# Designing a minibinder against SsrA-binding protein

The starting design is a 69-residue minibinder that lays its first and third helices against bacterial SsrA-binding protein. The structures here are computed, as is every gain, loss or lack of change in binding; none is measured.

Target sequence: MTEKEQRVVVSNRKARHEYAILETVEAGLVLTGTEVKSLRQGNASLLDAYAMVKNGEVWLLGMHINPYEHGSIANHDPLRTRKLLLQKKQVRKLIGRVAEKGLTLIPLSVYFSGAFAKLELALARGKKTYDKRESIRERETKRDLDRARRRKA

Starting binder sequence: QDLEFLKELKDELVAAFAEYVGVKDPEKLKELNELWEKLKAAETDEELDEVIEEMTKFFFENSDDDDDE

Predicted starting complex, target first:
């Protein structure tokens, strides 16, 4: 895998089931202090989250970060729209790709790199009508291999 | 509670600067020092949120291994 381990605090498991992931890009996630604390505890959801490109910038919508329970300080709006940081060439590439029909930007996970949150952003296509035939074929192949190994043993 | 929250958050942000010991680019070093001074001066939630945003941007732009891998 990689040399550096990163601590994933939120995953979007439904997205991996419902979308074909075409490519991924790392983005910075700009948070408030109360959002950082809640996110470190895993008190967030990517369930209905998506990103869009507007005026050359990438925005994350629908990510829910629970209010921070231990603070009496003004908390964040749990569903506020949040800015994503990407390099300019990545934004230009995404603008061209998102204009294609059937493609969308979906967050797959959020993790911390040191003190700061980062996000795995996927360019993805929906899997509406696909059934699971390929998964079944892979399982049958694996089973045949197991059977062959037993006979050699 | 609120004083403990601010102190804990500041400590986490201070620790992030240790990862950038030995910054070589003079312009980036200047920017890093300005962020450090802002962090030390921050006393309210709003000031800390602003510093977090600026630090997130700085470290994202300077901590990614682009293509010189």
């Amino acid at each position: 895998m990689t040399e550096k381990e990163q601590r994933v605090v939120v995953s979007n498991r439904k997205a991996r089931h419902e979308y074909a992931i075409l490519e991924t890009v790392e983005a910075g996630l700009v948070l408030t202090g109360t959002e950082v604390k809640s996110l470190r505890q895993g008190n967030a959801s990517l369930l209905d989250a998506y990103a869009m490109v507007k005026n050359g910038e990438v925005w994350l919508l629908g990510m829910h970060i629970n209010p921070y329970e231990h603070g009496s300080i003004a908390n964040h709006d749990p569903l506020r729209t949040r800015k994503l940081l990407l390099q300019k060439k990545q934004v230009r590439k995404l603008i061209g790709r998102v204009a294609e029909k059937g493609l969308t930007l979906i967050p797959l996970s959020v993790y911390f790199s040191g003190a700061f949150a980062k996000l795995e952003l996927a360019l993805a296509r929906g899997k509406k009508t696909y059934d699971k035939r390929e998964s079944i074929r892979e399982r049958e192949t694996k089973r045949d291999l197991d059977r062959a190994r037993r006979r050699k043993a | 509670q609120d004083l403990e929250f601010l102190k804990e958050l500041k400590d986490e942000l201070v620790a992030a600067f240790a990862e950038y010991v030995g910054v070589k680019d003079p312009e980036k070093l200047k920017e890093l020092n300005e962020l450090w001074e802002k962090l030390k001066a921050a006393e309210t939630d709003e000031e800390l949120d602003e510093v977090i945003e600026e630090m997130t941007k700085f470290f994202f732009e300077n901590s990614d291994d682009d293509d010189d891998e």

On binder helix 1, Phe5 and Leu9 rest on the target helix around Gly33, while Glu8 and Glu12 form salt bridges with target Lys37. On helix 3, Asp49 hydrogen-bonds to the backbone of target Gly33, and Phe60 covers target Ala27, Gly28, Leu85 and Leu86. The binder's Leu13, Ala16, Met55 and Phe59 gather around target Phe116.

All substitutions are in the binder. Each mutant is made from, and compared with, the best design so far, called the template.

## Mutant 1

How is Glu8Lys with Asp65Glu expected to bind relative to the template? Likely far worse.

The mutant has no reliable docked position. Binder Glu8 pairs with target Lys37, so a lysine there plausibly turns attraction into repulsion. Binder Asp65, in a loop, has no lasting contact, though its substitution cannot be cleared of blame.

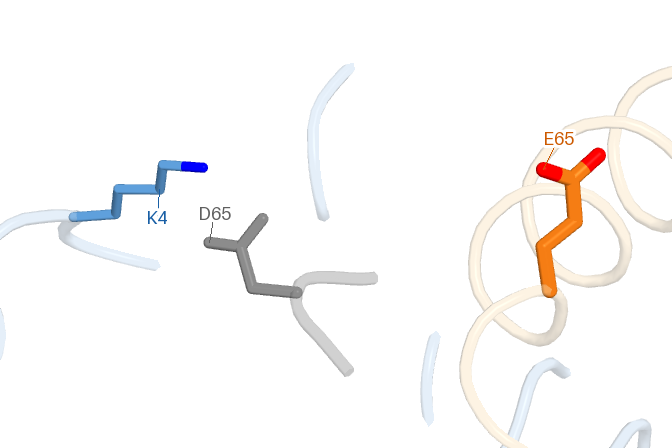
Asp65Glu near target Lys4, with the mutant laid onto the template's pose; close-ups show old side chains in gray, new ones in orange and target residues in blue. Only one of the repeated predictions is pictured each time, with dashes for its possible hydrogen bonds; a bond that most other predictions lack is treated as absent in the text.

## Mutant 2

What is the expected effect of Asp64Asn? Binding is probably unchanged, and the template stays.

This binder loop residue goes from no steady contact to grazing target Glu26 and Gln87. Its charge appears to matter little.

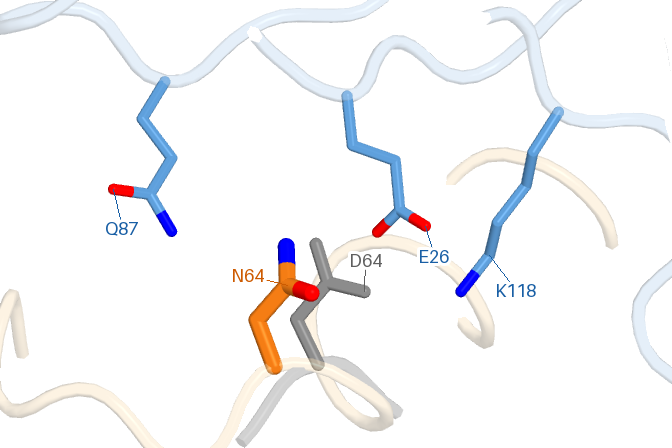
Asp64Asn with target Glu26, Gln87 and Lys118.

## Mutant 3

True or false: Asp2Tyr makes a weaker binder. False: it is predicted to bind more strongly, and becomes the template.

At the start of helix 1, the aspartate makes no regular contact. The tyrosine reaches Ile73 and Ala74 in a target loop, where its ring probably helps by covering nonpolar surface.

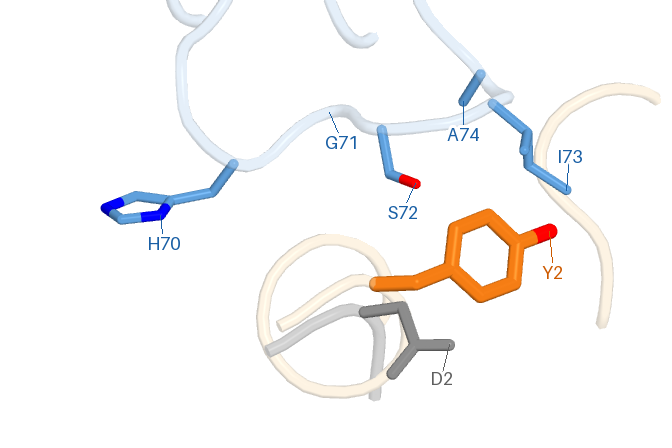
Asp2Tyr beside the target stretch from His70 to Ala74.

## Mutant 4

Do Gln1Asp, Ile52Gln and Phe59Asp together weaken binding? Yes, the prediction is that they weaken it greatly.

No convincing complex emerges. In the template, binder Gln1 only brushes target His70, Ile52 lightly touches target Leu31 to Gly33 and Phe116, and Phe59 packs against Phe116. Making both helix 3 positions polar probably spoils a hydrophobic face, though the individual effects are not separated.

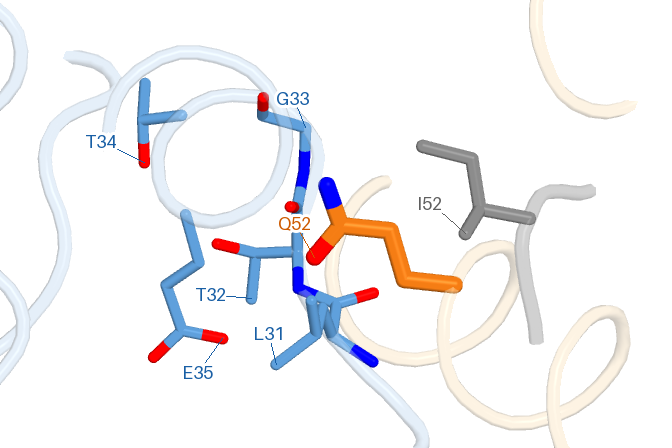
Ile52Gln with target Leu31 to Glu35, the mutant laid onto the template's pose.

## Mutant 5

Do Lys57Asp and Phe60Tyr make the association less stable? Yes, it is modelled as much less stable.

The mutant's placement is uncertain. Binder Lys57 just reaches target Leu85, while Phe60 lies on the patch formed by target Ala27, Gly28, Leu85 and Leu86. A hydroxyl may fit poorly there, or an aspartate may be unwelcome beside Leu85.

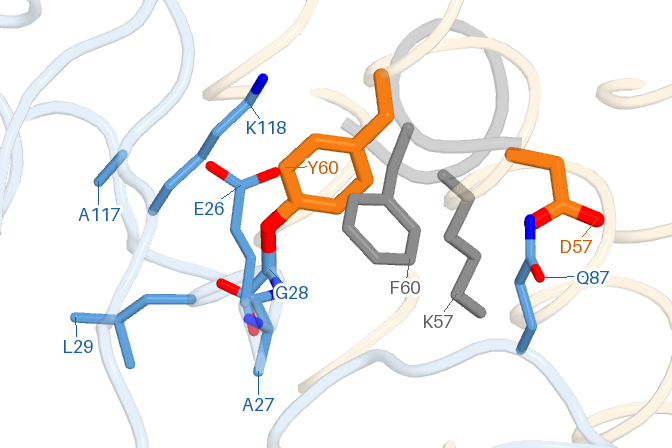
Phe60Tyr and Lys57Asp, with target Glu26 to Leu29, Gln87, Ala117 and Lys118.

## Mutant 6

Do Leu9Tyr, Glu53Asp and Phe59Gln compromise recognition of the target? Yes, predicted recognition suffers badly.

The model cannot settle on a pose. In the template, these binder residues pack against target Gly33, Val30 and Phe116, respectively. Tyrosine may crowd the first site, aspartate may fall short of the second, and glutamine removes an aromatic partner from the third.

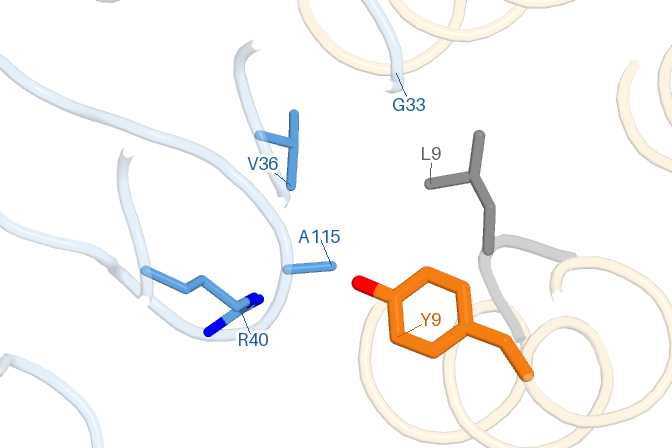
Leu9Tyr with target Gly33, Val36, Arg40 and Ala115, the mutant laid onto the template's pose.

## Mutant 7

How should Phe60Ile with Asp68Trp compare with the template? Its binding is likely to be severely impaired.

There is no dependable binding geometry. Binder Asp68 sits in the tail without a steady partner, which makes position 60 the likelier cause. Isoleucine is hydrophobic, but may not match a flat ring over target Ala27 and Gly28.

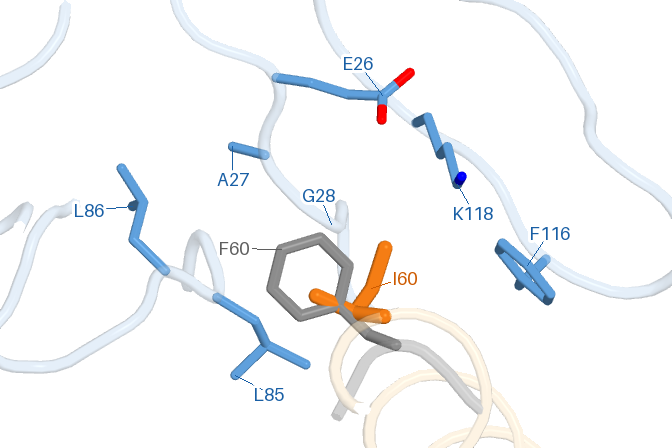
Phe60Ile with target Glu26 to Gly28, Leu85, Leu86, Phe116 and Lys118.

## Mutant 8

What outcome is expected from Asp45Tyr, Phe59Trp and Glu61Phe? Binding probably improves, and all three enter the template.

All lie on helix 3. Tyr45 keeps the aspartate's contact with target Ala74. Trp59 retains target Phe116 and adds Ser113 and Lys118. Phe61 covers target Leu85, Leu86 and Gln87, where the glutamate had no stable contact. Broader aromatic packing is a reasonable explanation, but no substitution can take sole credit.

Helix 1 contacts change too. Binder Glu19 now packs against target Ala115 and Phe116 and hydrogen-bonds to the Ala115 backbone. Meanwhile, binder Leu13 and Ala16 ease off Phe116, and Tyr2 leaves target Ala74.

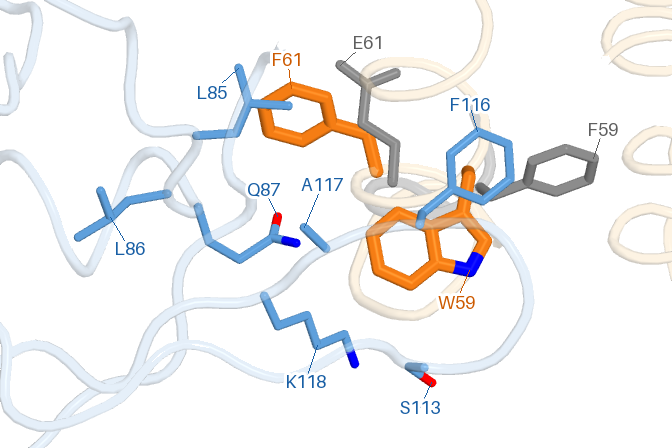
Phe59Trp and Glu61Phe with target Leu85 to Gln87, Ser113 and Phe116 to Lys118.

## Mutant 9

True or false: Phe5His with Ala16Gly weakens the binder. True, according to the prediction.

Binder Phe5 contacts target Thr34, Lys37, Tyr68 and Gly71, whereas the more polar histidine packs only against His70. Gly16 skims target Ala115 and Phe116 as alanine does, but glycine tends to destabilize helices. Binder Glu19 loses packing on target Ala115, and Thr56 on Phe116. A new salt bridge from binder Glu12 to target Arg40 apparently does not compensate.

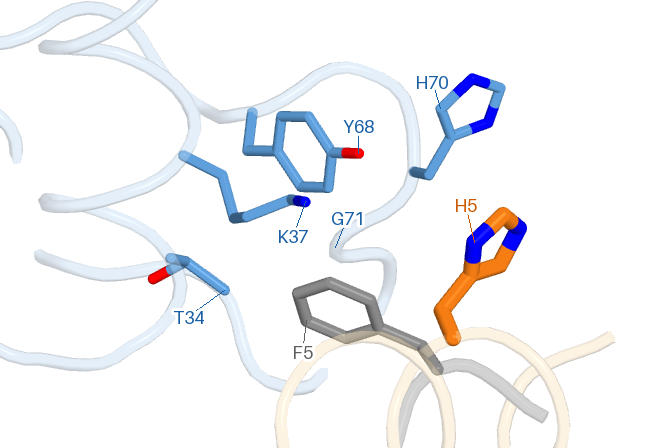
Phe5His with target Thr34, Lys37, Tyr68, His70 and Gly71.

## Mutant 10

Does Phe5Leu weaken binding? No, computed binding looks unaffected, and the template is kept.

Of the ring's partners, leucine holds only target Tyr68. A salt bridge between binder Asp65 and target Lys89 also disappears. A smaller hydrophobic side chain seems sufficient at position 5.

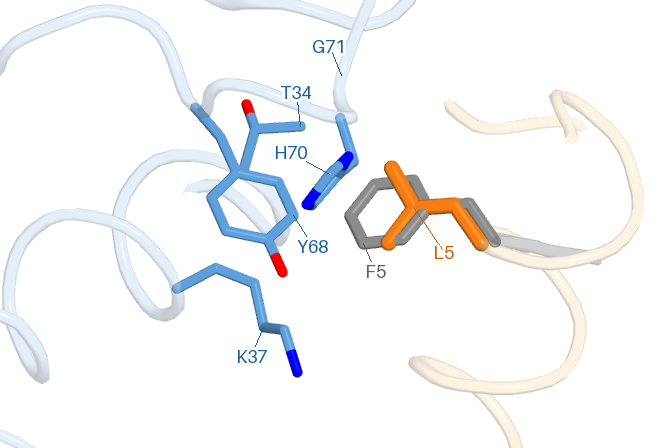
Phe5Leu with target Thr34, Lys37, Tyr68, His70 and Gly71.

## Mutant 11

Does Ala16Ser make the association less stable? Yes, predicted stability falls.

Serine packs against target Phe116, which alanine only skims. However, binder Glu19 loses its packing on target Ala115 and Phe116, and binder Thr56 also leaves Phe116. The hydroxyl may disturb how neighboring residues fit around this target loop.

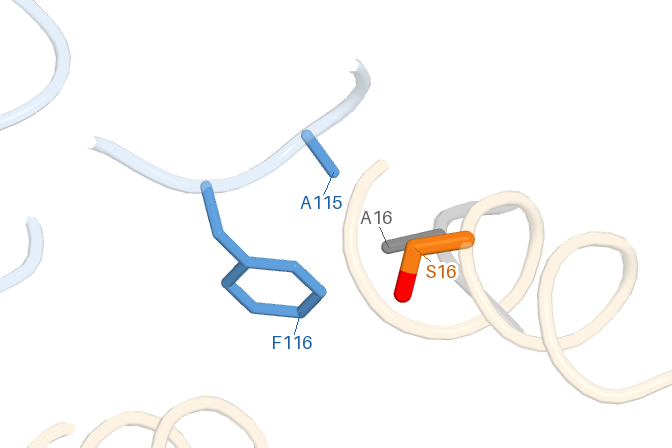
Ala16Ser with target Ala115 and Phe116.

## Mutant 12

Does Glu19Trp compromise recognition? Yes, modelled recognition is poorer.

Binder Glu19 lies along target Gly114 to Phe116 and hydrogen-bonds to the Ala115 backbone. Tryptophan keeps only Gly114, and binder Thr56 loses target Phe116. Bulk seems a poor replacement for a well-placed polar group.

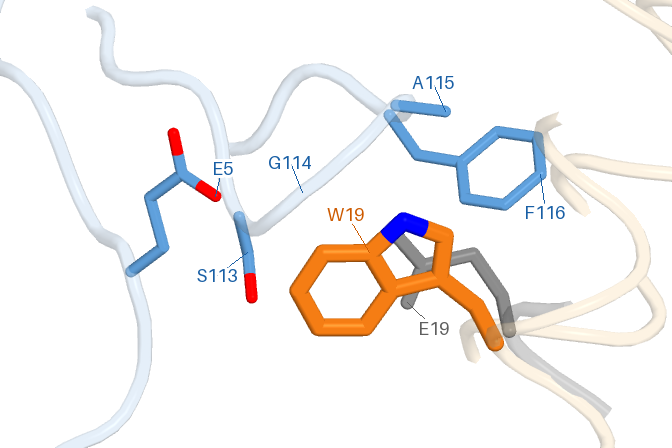
Glu19Trp with target Glu5 and Ser113 to Phe116.

## Mutant 13

How is Gln1Asp expected to fare against the template? Binding is likely comparable, so the substitution is not kept.

The binder's first residue goes from no persistent contact to brushing target His70. This neutral result points to positions 52 and 59 as the trouble in mutant 4. The bridge from binder Asp65 to target Lys89 again vanishes without evident cost.

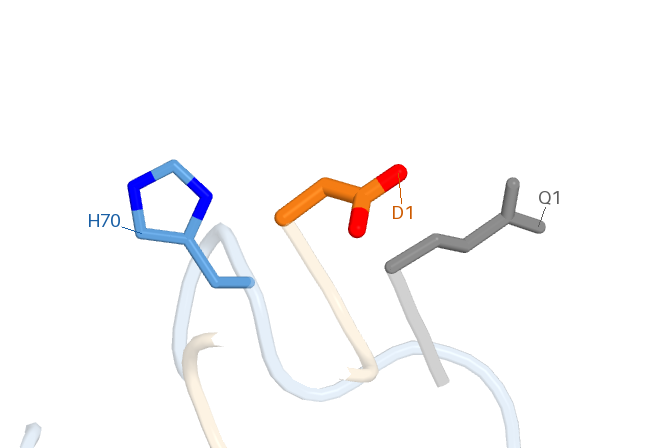
Gln1Asp beside target His70.

## Mutant 14

What is the expected outcome of Ile52Tyr, Phe60Leu and Asp64Arg? Binding is probably much diminished.

Tyr52 makes fuller contact than isoleucine, packing against target Leu31, Val36 and Phe116 and hydrogen-bonding to the Ala115 backbone. But Leu60 keeps only target Leu85, Arg64 loses a faint touch on target Gln87, and binder Tyr2 leaves target Ile73. Losing the ring at 60 is a plausible cause, although the bulky Tyr52 could also unseat the binder.

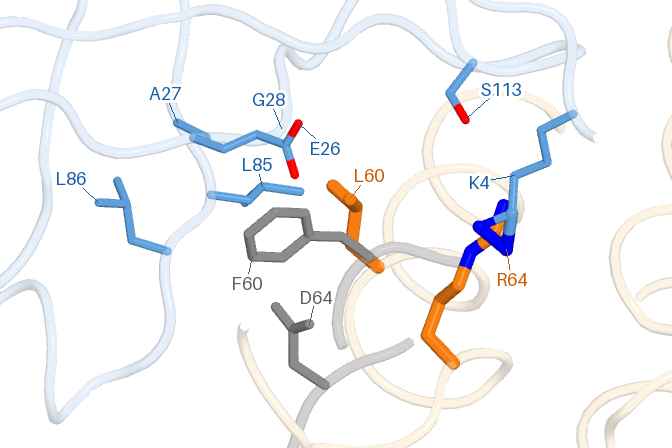
Phe60Leu and Asp64Arg, with target residues including Glu26 to Gly28, Leu85 and Leu86.

## Mutant 15

True or false: Glu8Tyr, Leu9Lys and Glu12Lys yield a weaker binder. True: it is predicted to be far weaker.

No trustworthy pose is found. In the template, both binder glutamates pair with target Lys37, and Leu9 packs against target Gly33 and Lys37. The mutant removes these salt bridges and brings positive charges toward the target lysine, probably repelling it.

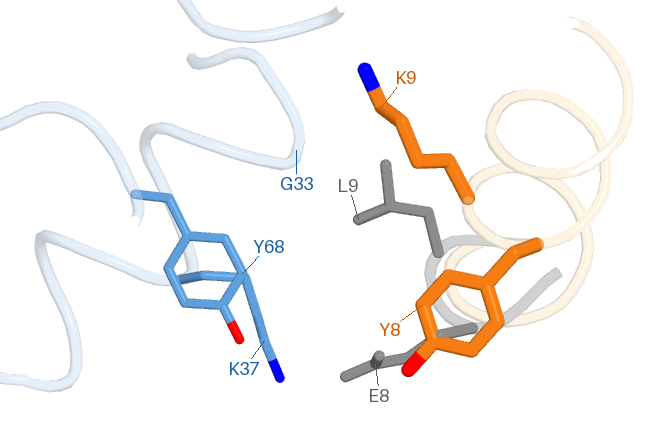
Leu9Lys and Glu8Tyr with target Gly33, Lys37 and Tyr68.

## Mutant 16

Do Trp59Gln and Asp65Glu weaken binding? Yes, predicted binding drops sharply.

The docking becomes unreliable. Binder Trp59 spans target Ser113, Phe116 and Lys118, a surface glutamine could hardly cover. Binder Asp65 pairs with target Lys89, but that bridge has seemed dispensable, so suspicion falls mainly on the lost ring.

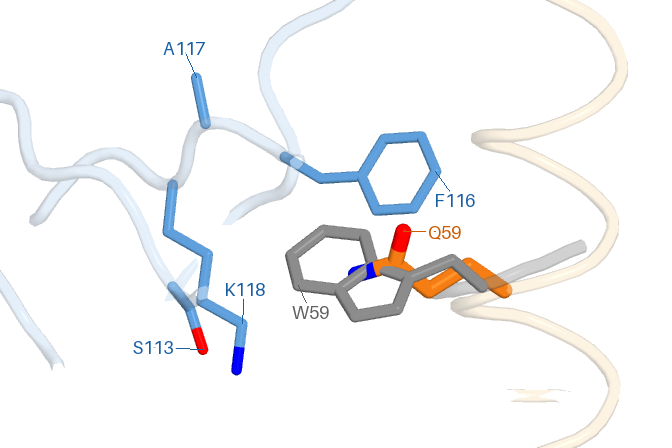
Trp59Gln with target Ser113 and Phe116 to Lys118, the mutant laid onto the template's pose.

## Mutant 17

Do Ile52Leu and Lys57Ile make the association less stable? No, it is computed to be more stable, and this mutant becomes the template.

Leu52 packs against target Thr32, which isoleucine only grazes. Ile57 preserves the contact with target Leu85 while removing a positive charge near target Lys83. Better fit and reduced repulsion may both contribute, even though binder Glu19 gives up its packing on target Ala115.

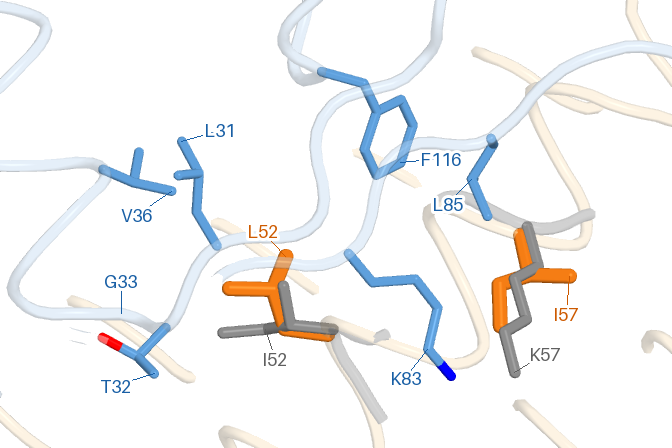
Ile52Leu and Lys57Ile, with target residues including Thr32, Lys83 and Leu85.

## Mutant 18

Do Ala16Ser, Lys38Arg and Asp67Glu compromise recognition? Yes, recognition is predicted to be far worse.

Binder positions 38, in helix 2, and 67, in the tail, have no steady target contact before or after. Position 16 shifts from target Phe116 to Gly114 and Ala115, and the serine hydrogen-bonds to the Ala115 backbone. Binder Glu19 loses its own bond to that backbone and its packing on target Phe116, while binder Phe17 gains contact with Phe116. As in mutant 11, serine seems to unsettle Glu19, but the contacts do not explain the larger loss.

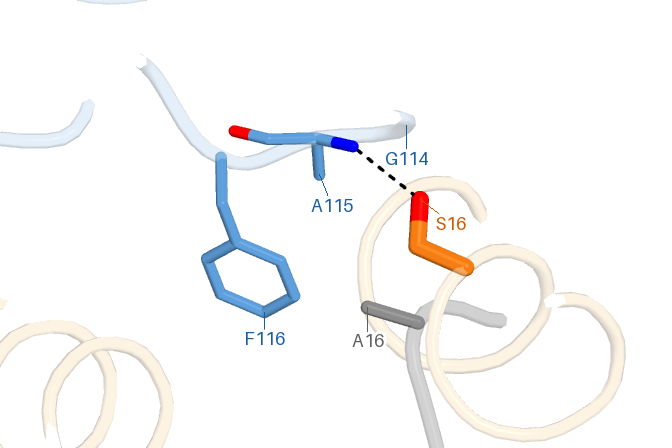
Ala16Ser with target Gly114, Ala115 and Phe116.

## Mutant 19

How is Phe5Leu expected to compare with the present template? Binding is likely similar, so Phe5 stays.

Leucine keeps target Tyr68 and picks up Gly71, but gives up Gly33, Thr34 and Lys37. Binder Leu9 gains packing against target Lys37, perhaps making up some of the difference.

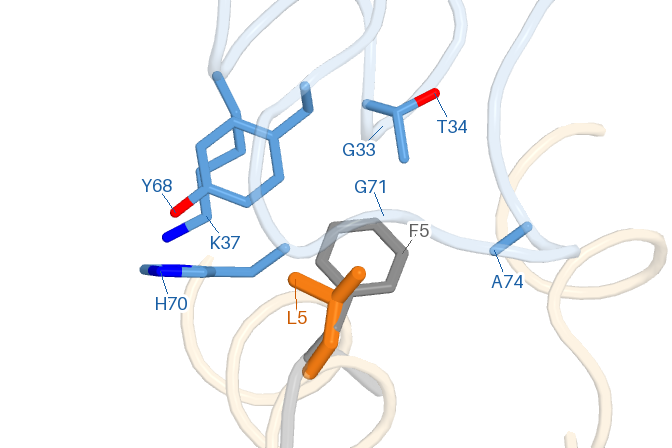
Phe5Leu, with target residues including Gly33, Thr34, Lys37, Tyr68 and Gly71.

## What this target wants from a binder

The best design is mutant 17, which carries Asp2Tyr, Asp45Tyr, Ile52Leu, Lys57Ile, Phe59Trp and Glu61Phe. Its interface is modelled with confidence, and its predicted binding is far better than that of the starting design.

Final binder sequence: QYLEFLKELKDELVAAFAEYVGVKDPEKLKELNELWEKLKAAETYEELDEVLEEMTIFWFFNSDDDDDE

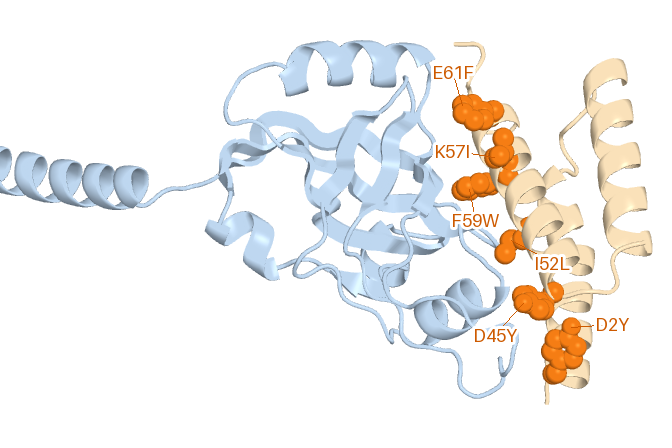
The final complex, with the target in pale blue, the binder in pale orange and side chains that differ from the start as orange spheres.

The predictions favor an aromatic cluster on binder helix 3: Trp59 against target Phe116, Phe60 over target Ala27 and Gly28, and Phe61 along target Leu85 to Gln87. Every mutant with a polar residue at 59 or a replacement for Phe60 fares far worse, though each carries other substitutions. Nonpolar Leu52 and Ile57 are favored as a pair, and binder Tyr2 and Tyr45 cover the target loop at Ile73 and Ala74. In the final model, binder Asp49 still bonds to the target Gly33 backbone, and Glu53 pairs with target Lys83.

On helix 1, the predictions favor acidic residues at 8 and 12 facing target Lys37, leucine at 9, and phenylalanine or leucine at 5. Beside target Ala115 and Phe116, they favor a small, nonpolar Ala16 and a hydrogen-bonding Glu19. They argue against positive charge near target Lys37 or Lys83, serine at binder position 16, and tryptophan at 19.